# Interface mutations in a nanobody modelled against a DUF4625 protein

The target was a DUF4625 domain-containing protein from Bacteroidales.

Target sequence: MKQIIYILFMFFAFIACDDTKVGYLEVDEVSYDPNTMIVQKNPDEEEEADRIERKYPWVSSPIQGILGTYPIHYKIAGVHTSDGDVESFYNEVQLRGDSCFEVPFENSIKEGTYYIDVNIYNQGYSLVRDSLFIIVVE

Starting nanobody, numbered sequentially along the chain: ELQLVESGGGLVQAGGSLTVSCAASGFTFRTYAQHWSRQAPGKERELVATIRSSGRTRYADTVKGRFTISRDNAKNTLYLQMNSLKPEDTAMYYCARTNRRPIRYFYWGQGTQVTVSG

Computed backbone of the complex, before any changes:
């Protein structure tokens, strides 16, 4: 009777210890360089001749300064704009697994400035950076 | 060889004005969009102004109405006129040009320091 109770108690304590987080994630110093990508809905014929000919997307540089336990994942946590349209943004913009933002060559995003919050997470931790990246659609 | 050389930075009192410039060489200046960016200590590099090859401009909300970007294609020179300066405008200011590849990278100059006191 008492030994069975101790075994059951040890079993519950062991289950509680399985909730211990493993690894780490530090995102205070992360950034994009630069923190802004300009997307032209009507690309300049000289500046963007290759993009127009091949219809390839707008792709940001990857995030820098991540410190943490792999694998590390990225998703959009929020989007803020005073002159754009959040729904049109979410329909078109992808945050890739390599942390690059991608916008299709042909897109329906309303012109405006979009401030993007990024969720950076791994198995044990999930952290959000507010307004980490800016997409300007013009 | 591509070069972007900023100049005209300095110490200015709050409310004052300053013009910084960028001399460009080693590429066909008139066919590229040009940018001004800034970085304050401990902050991300912020894109503050863009001027396209057509002359069309765009400004960050933080500087709109106070800063004016312009270009002189005959002199291969980019300008940023900064008015109504605030202590928050204190930063290293960089001239920049983008690449023409799918993944957007910027080529930066060495920067010129602008310090706004008061």
């Amino acid at each position: 009777m008492k030994q069975i109770i101790y075994i059951l108690f040890m079993f519950f304590a062991f289950i509680a210890c399985d909730d211990t987080k493993v690894g780490y994630l530090e995102v205070d110093e992360v950034s994009y360089d630069p923190n802004t990508m300009i997307v032209q809905k009507n690309p300049d014929e000289e500046e963007e001749a290759d993009r127009i000919e091949r219809k390839y997307p707008w792709v940001s540089s990857p995030i820098q300064g991540i410190l943490g336990t792999y694998p590390i994942h990225y998703k959009i946590a929020g989007v803020h704009t005073s002159d754009g349209d959040v729904e049109s943004f979410y329909n078109e913009v992808q945050l890739r697994g390599d942390s690059c933002f991608e916008v299709p060559f042909e897109n329906s995003i309303k012109e405006g400035t979009y401030y993007i919050d990024v969720n950076i997470y791994n198995q044990g931790y999930s952290l959000v950076r507010d307004s980490l990246f800016i997409i300007v659609v013009e | 060889e591509l070069q972007l050389v900023e100049s005209g930075g300095g110490l200015v009192q709050a409310g004052g004005s300053l013009t910084v410039s960028c001399a460009a060489s080693g590429f066909t200046f008139r066919t590229y969009a040009q940018h001004w960016s800034r970085q304050a200590p401990g902050k991300e590099r912020e894109l503050v102004a863009t001027i396209r090859s057509s002359g069309r401009t765009r400004y960050a909300d933080t500087v709109k109405g106070r800063f004016t970007i312009s270009r002189d294609n005959a002199k291969n020179t980019l300008y940023l006129q900064m008015n109504s300066l605030k202590p928050e405008d204190t930063a290293m200011y960089y001239c920049a040009r983008t690449n023409r590849r799918p993944i957007r990278y910027f080529y930066w100059g060495q920067g010129t320091q602008v310090t706004v006191s008061g």

All structures and mutation effects were inferred from computational predictions, and none was measured.

## CDR2 and CDR3 at the acidic patch and neighboring strands

In the model, R52L appeared to leave the nanobody far worse at binding than the starting design, which served as the first template. Binder R52, in CDR2, had formed a salt bridge with target E138 and had both packed against and hydrogen-bonded to target Q40. A leucine side chain can supply neither polar interaction, which may explain the loss, although the mutant could not be placed reliably on the target.

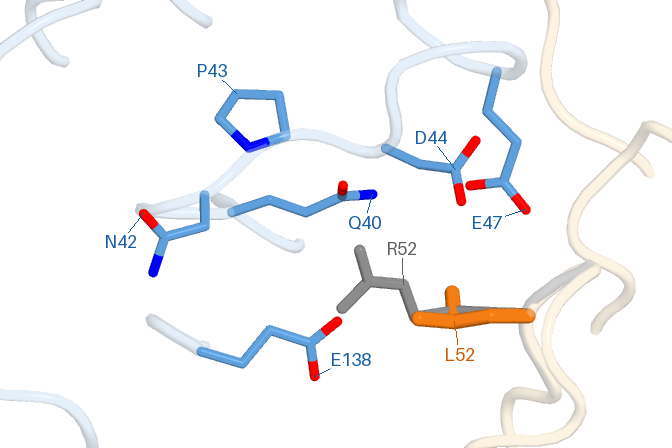
R52L laid onto the template's pose near target Q40, E47 and E138, with the old side chain in gray, the new one in orange and target residues in blue. Here and below, any dashes link polar atoms that lie close in one sampled model; the discussion ignores those that don't recur across predictions.

R100I, in CDR3, was predicted to impair binding severely. Binder R100 had only grazed target E46, E47 and D50, and the mutant's position on the target was uncertain. Since those neighbors are all acidic, the arginine may have provided an electrostatic attraction that did not require close packing.

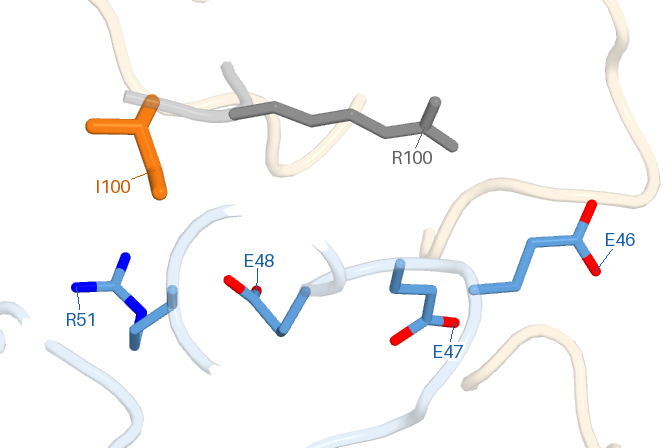
R100I laid onto the template's pose, with target E46, E47, E48 and R51.

With R104Y in CDR3, predicted binding was far stronger, and this mutant became the template. Binder R104 had formed a salt bridge with target E48 but had lain near the like charge of target R51. The tyrosine instead packed against target P34, M37 and W58 and hydrogen-bonded to the backbone of target I38. The main-chain pairing with target V59 persisted, joined by a backbone hydrogen bond to target S61.

Elsewhere, binder R45 exchanged its salt bridge with target D33 for a backbone hydrogen bond to target N35, and binder W108 gained a hydrogen bond to target D33. Hydrogen bonds from binder R52 to target Q40 and from binder D61 to target Y115 disappeared. Seating an aromatic ring among nonpolar side chains, with a partner for its hydroxyl, probably outweighed these losses.

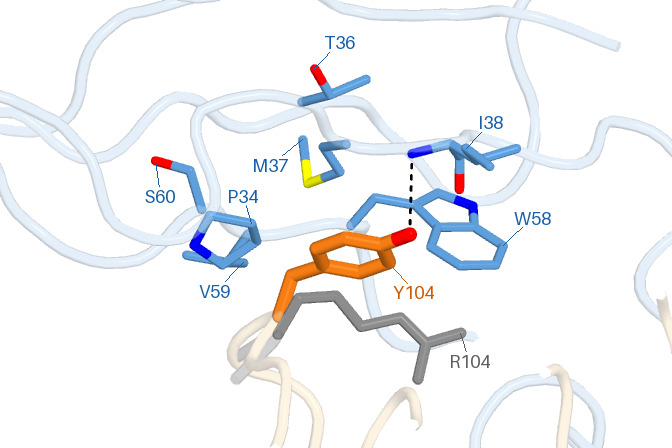
R104Y among target P34, M37, I38, W58 and V59.

## CDR1 and CDR2 beside the target strands

Swapping in H35I, in CDR1, gave a weaker predicted binder than the R104Y template. The histidine had lightly touched target I38, whereas the isoleucine made no consistent contact. Binder T50 also lost its packing against target I38, binder R52 its packing against target E47, and binder S53 its hydrogen bond to target D44. This suggested that the histidine helped to position CDR2.

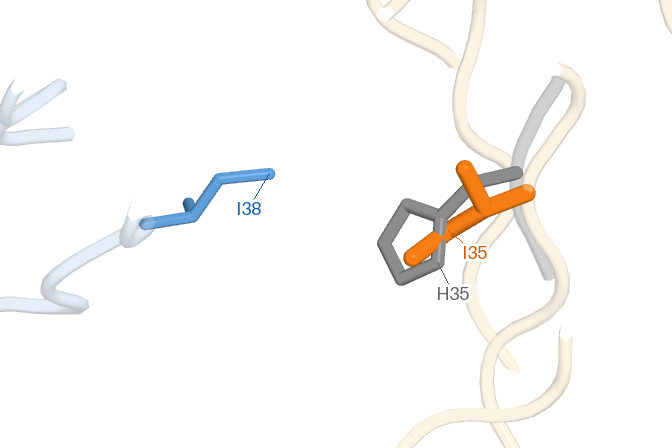
H35I beside target I38.

With R56L, in CDR2, the modelled association seemed to deteriorate. Binder R56 had been in marginal contact with target E138, and the leucine found no lasting partner. A positive charge near that carboxylate may have been useful even without a salt bridge.

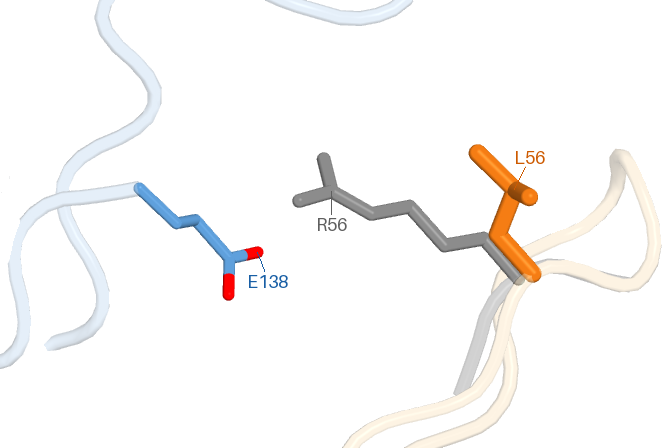
R56L near target E138.

When the binder took on R56Y instead, its predicted engagement was also impaired. The tyrosine packed against target E138 and hydrogen-bonded to it, but binder Y104 lost its packing against target W58. Both replacements at position 56 removed a positive charge, and closer contact by a neutral residue apparently did not compensate. The template kept R56.

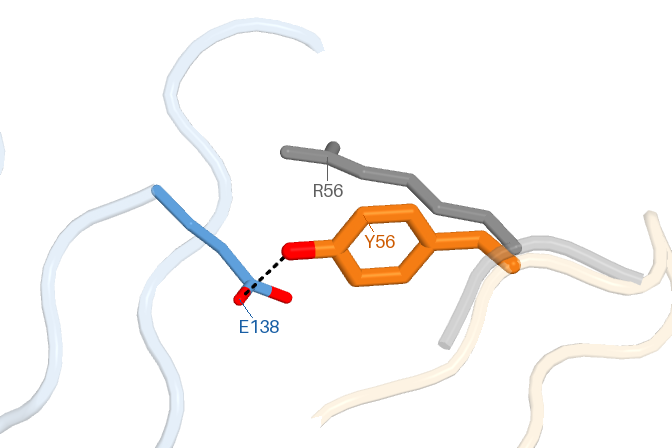
R56Y near target E138.

## CDR3 and CDR2 at the nonpolar patch and charged surface

Y104H appeared to make the nanobody worse at binding in the model. The histidine retained packing against target P34 and M37 and the main-chain pairing with target V59, but lost the contacts with target W58 and S61. It hydrogen-bonded to the target backbone at T36 in place of I38, while binder A33 gained a backbone hydrogen bond to target E47. The smaller, more polar ring probably filled this nonpolar site less well than tyrosine.

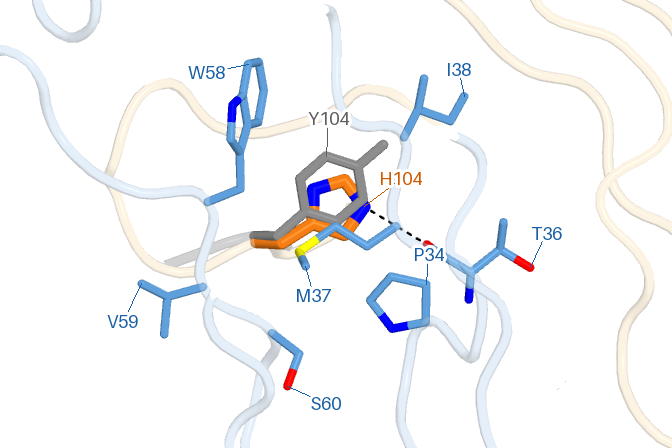
Y104H among target P34, T36, M37, I38 and W58.

S53W, in CDR2, greatly impaired computed binding. The serine had hydrogen-bonded to D44 and E47 in an acidic loop of the target. Tryptophan lay against target D44, E46 and E47 but, of the earlier hydrogen bonds, kept only the backbone bond to E47. Binder R30 also lost its salt bridge with target E46, and binder T50 its packing against target I38. The loop seemed to favor a small hydrogen-bond donor over a bulky ring.

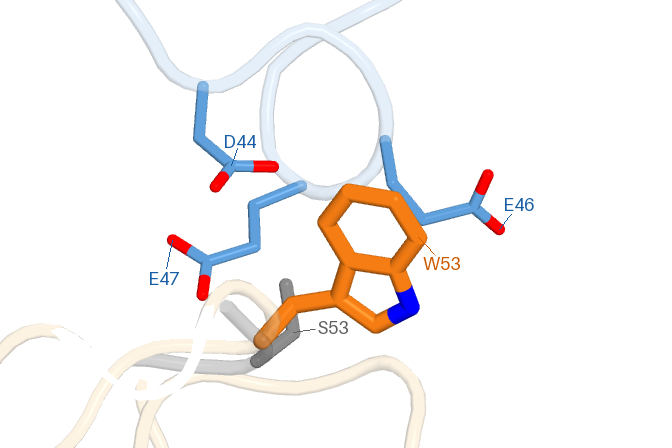
S53W with target D44, E46 and E47.

With R101G in CDR3, predicted binding was stronger than for the template, and the mutation was carried forward alongside R104Y. Binder R101 had brushed against R51, a helical residue of the target. The glycine formed a backbone hydrogen bond to that residue, although binder R52 lost its packing against target E47. Removing the arginine may have relieved repulsion between like charges and let the main chain approach.

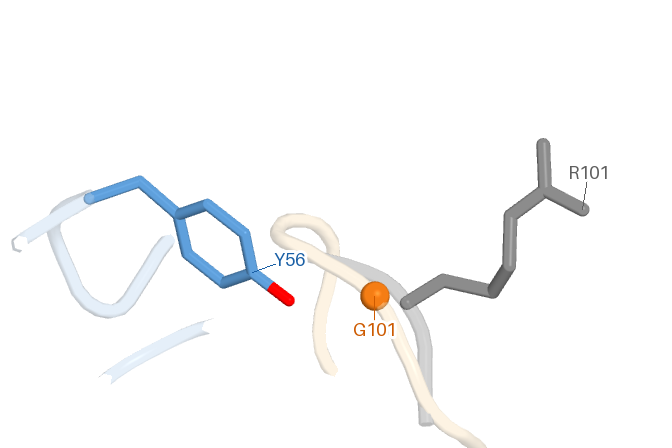
R101G near target Y56.

## CDR2 and CDR1 along the acidic loop

Swapping in R52K left a much weaker predicted binder than the new template. Here, binder R52 had formed salt bridges with both target E47 and E138 while resting against target Q40. Lysine kept only the bridge to target E138, and the hydrogen bonds from binder S53 to target D44 and from binder W108 to target D33 were lost. Charge alone seemed insufficient, perhaps because the broad guanidinium group of arginine can span carboxylates that a single amine cannot.

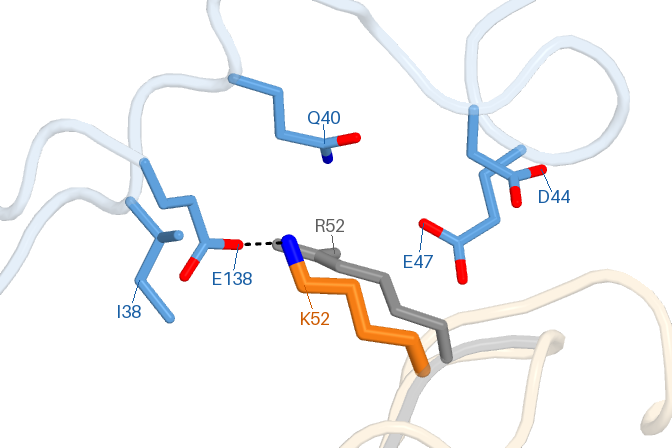
R52K with target Q40, D44, E47 and E138.

With R52N, the computed association seemed to deteriorate sharply. The short, neutral asparagine formed no salt bridge and only just reached target E47. Binder E44 gained packing against target S31, but binder R45 lost its backbone hydrogen bond to target N35. Target I38 also lost its packing with binder L47 and its backbone hydrogen bond with binder Y104. Together, the leucine, lysine and asparagine mutants suggested that position 52 needed both the charge and the shape of arginine.

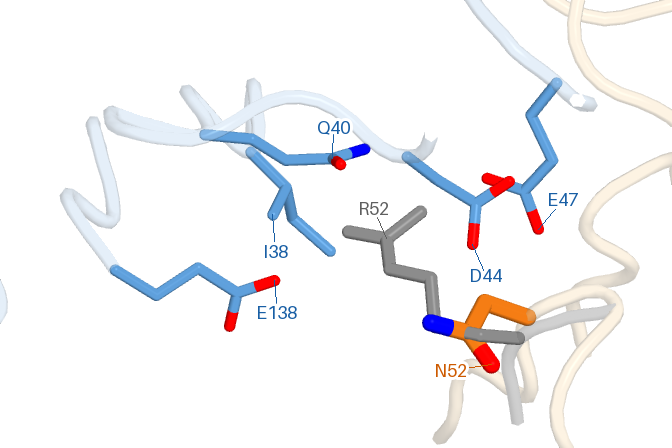
R52N with target I38, Q40, E47 and E138.

When the binder took on S54G, in CDR2, its predicted engagement was essentially preserved. Serine and glycine both made only glancing contact with target D44, so the hydroxyl probably contributed little. The template kept the serine.

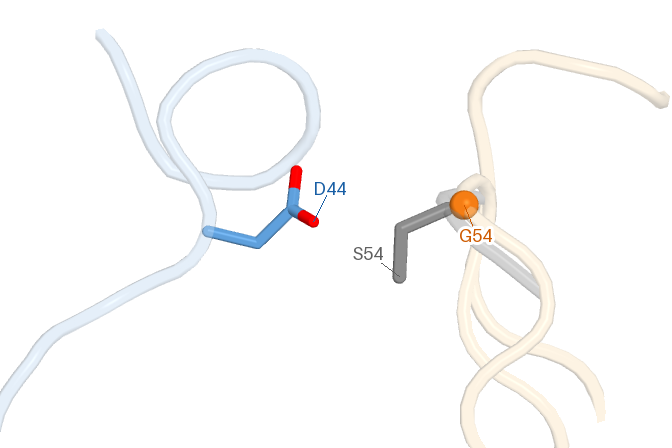
S54G near target D44.

In the model, R30K, in CDR1, appeared to leave the nanobody about as good at binding as the template. Arginine and lysine each sat at the edge of contact with target E46 in this comparison. Either positive side chain seemed adequate at this peripheral site, and R30 was retained.

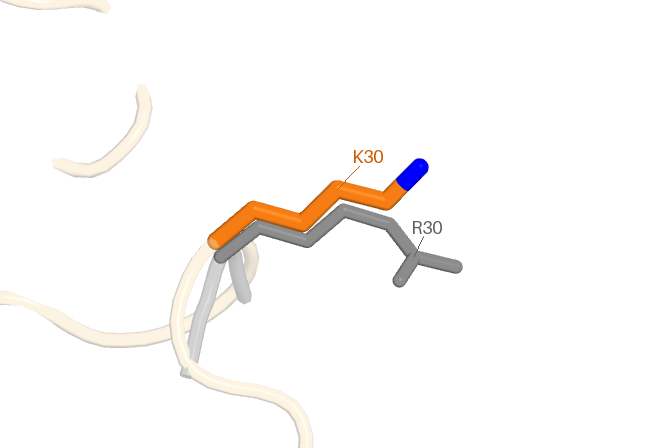
R30K, with no target residue close enough to be drawn.

## CDR3 across the target loops

F106D was predicted to weaken binding greatly. The aspartate still lay against target P34, as the phenylalanine had, but packing was lost between binder W108 and target P34, binder Y104 and target W58, and binder T50 and target I38. The phenyl ring probably supported a nonpolar cluster around the target proline, where a small charged group would be poorly accommodated.

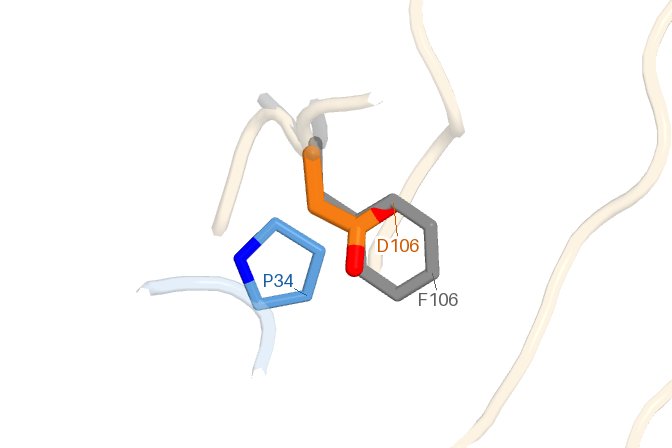
F106D beside target P34.

With Y105Q in place, modelled binding was stronger, and this mutant became the template. The tyrosine had skimmed target D33, P34 and S61, and the glutamine remained in similarly light contact with the latter two. These small differences did not explain the gain.

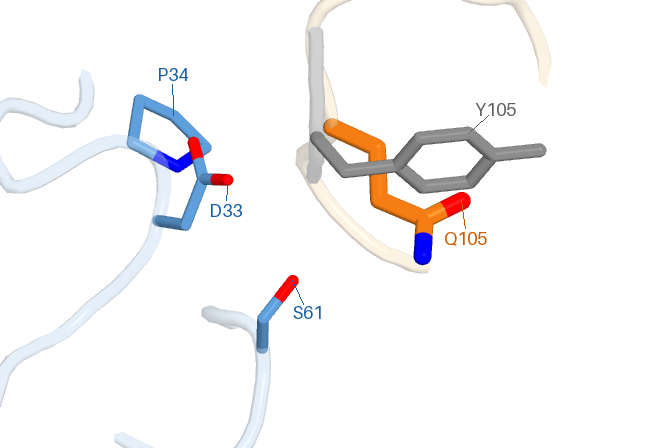
Y105Q with target D33, P34 and S61.

Swapping in G101W gave a weaker predicted binder, so the glycine stayed. Tryptophan gave up the backbone hydrogen bond to target R51 and packed against target Y56, which lost its packing with binder P102. Binder I103 gained packing against target S61, while binder Y104 lost its backbone hydrogen bond to that residue. Since glycine outperformed both arginine and the uncharged tryptophan, small size or backbone flexibility probably mattered here.

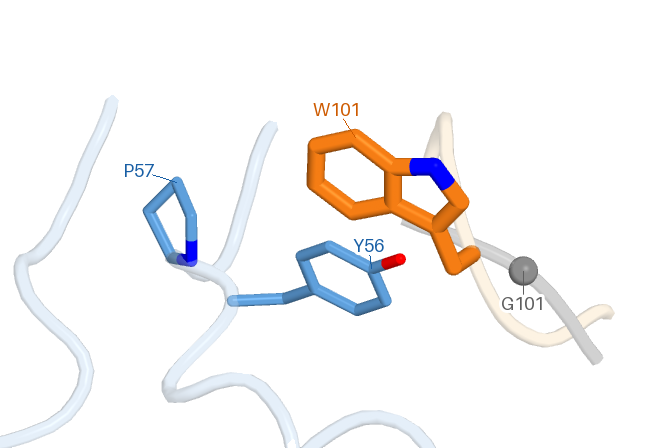
G101W with target Y56 and P57.

## The whole interface

The best design of the series carried R101G, R104Y and Y105Q. It was predicted to bind far better than the starting nanobody, and its interface was modelled with confidence.

Final sequence: ELQLVESGGGLVQAGGSLTVSCAASGFTFRTYAQHWSRQAPGKERELVATIRSSGRTRYADTVKGRFTISRDNAKNTLYLQMNSLKPEDTAMYYCARTNRGPIYQFYWGQGTQVTVSG

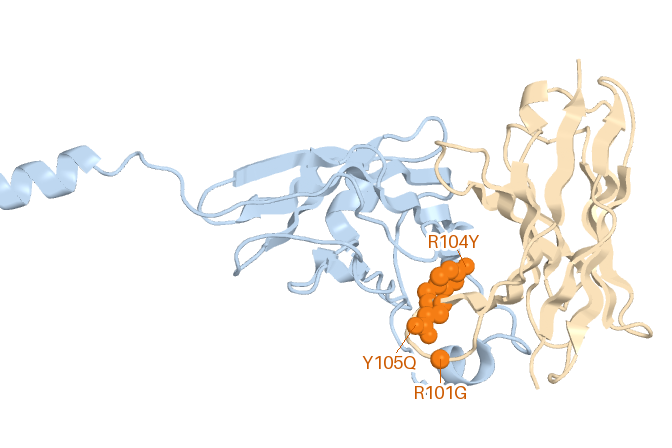
The final complex, with the target in pale blue, the binder in pale orange and the side chains that differ from the start as orange spheres.

On the acidic side of the site, the predictions favored arginine at binder position 52, bridging target E47 and E138, and a small hydrogen-bond donor at position 53, facing target D44 and E47. They also favored keeping binder R56, R100 and H35, despite their sparse direct contacts. Binder positions 30 and 54 tolerated the modest changes tested.

On the nonpolar side, the predictions favored tyrosine at binder position 104, packed against target P34, M37 and W58 and hydrogen-bonded to the target backbone, with binder F106 and W108 also covering target P34. Glycine was preferred at binder position 101, next to target R51, and glutamine over tyrosine at position 105. The predictions argued against replacing binder R52, even with lysine, against bulky side chains at positions 53 and 101, against removing positive charge at positions 56 and 100, and against an acidic residue at position 106.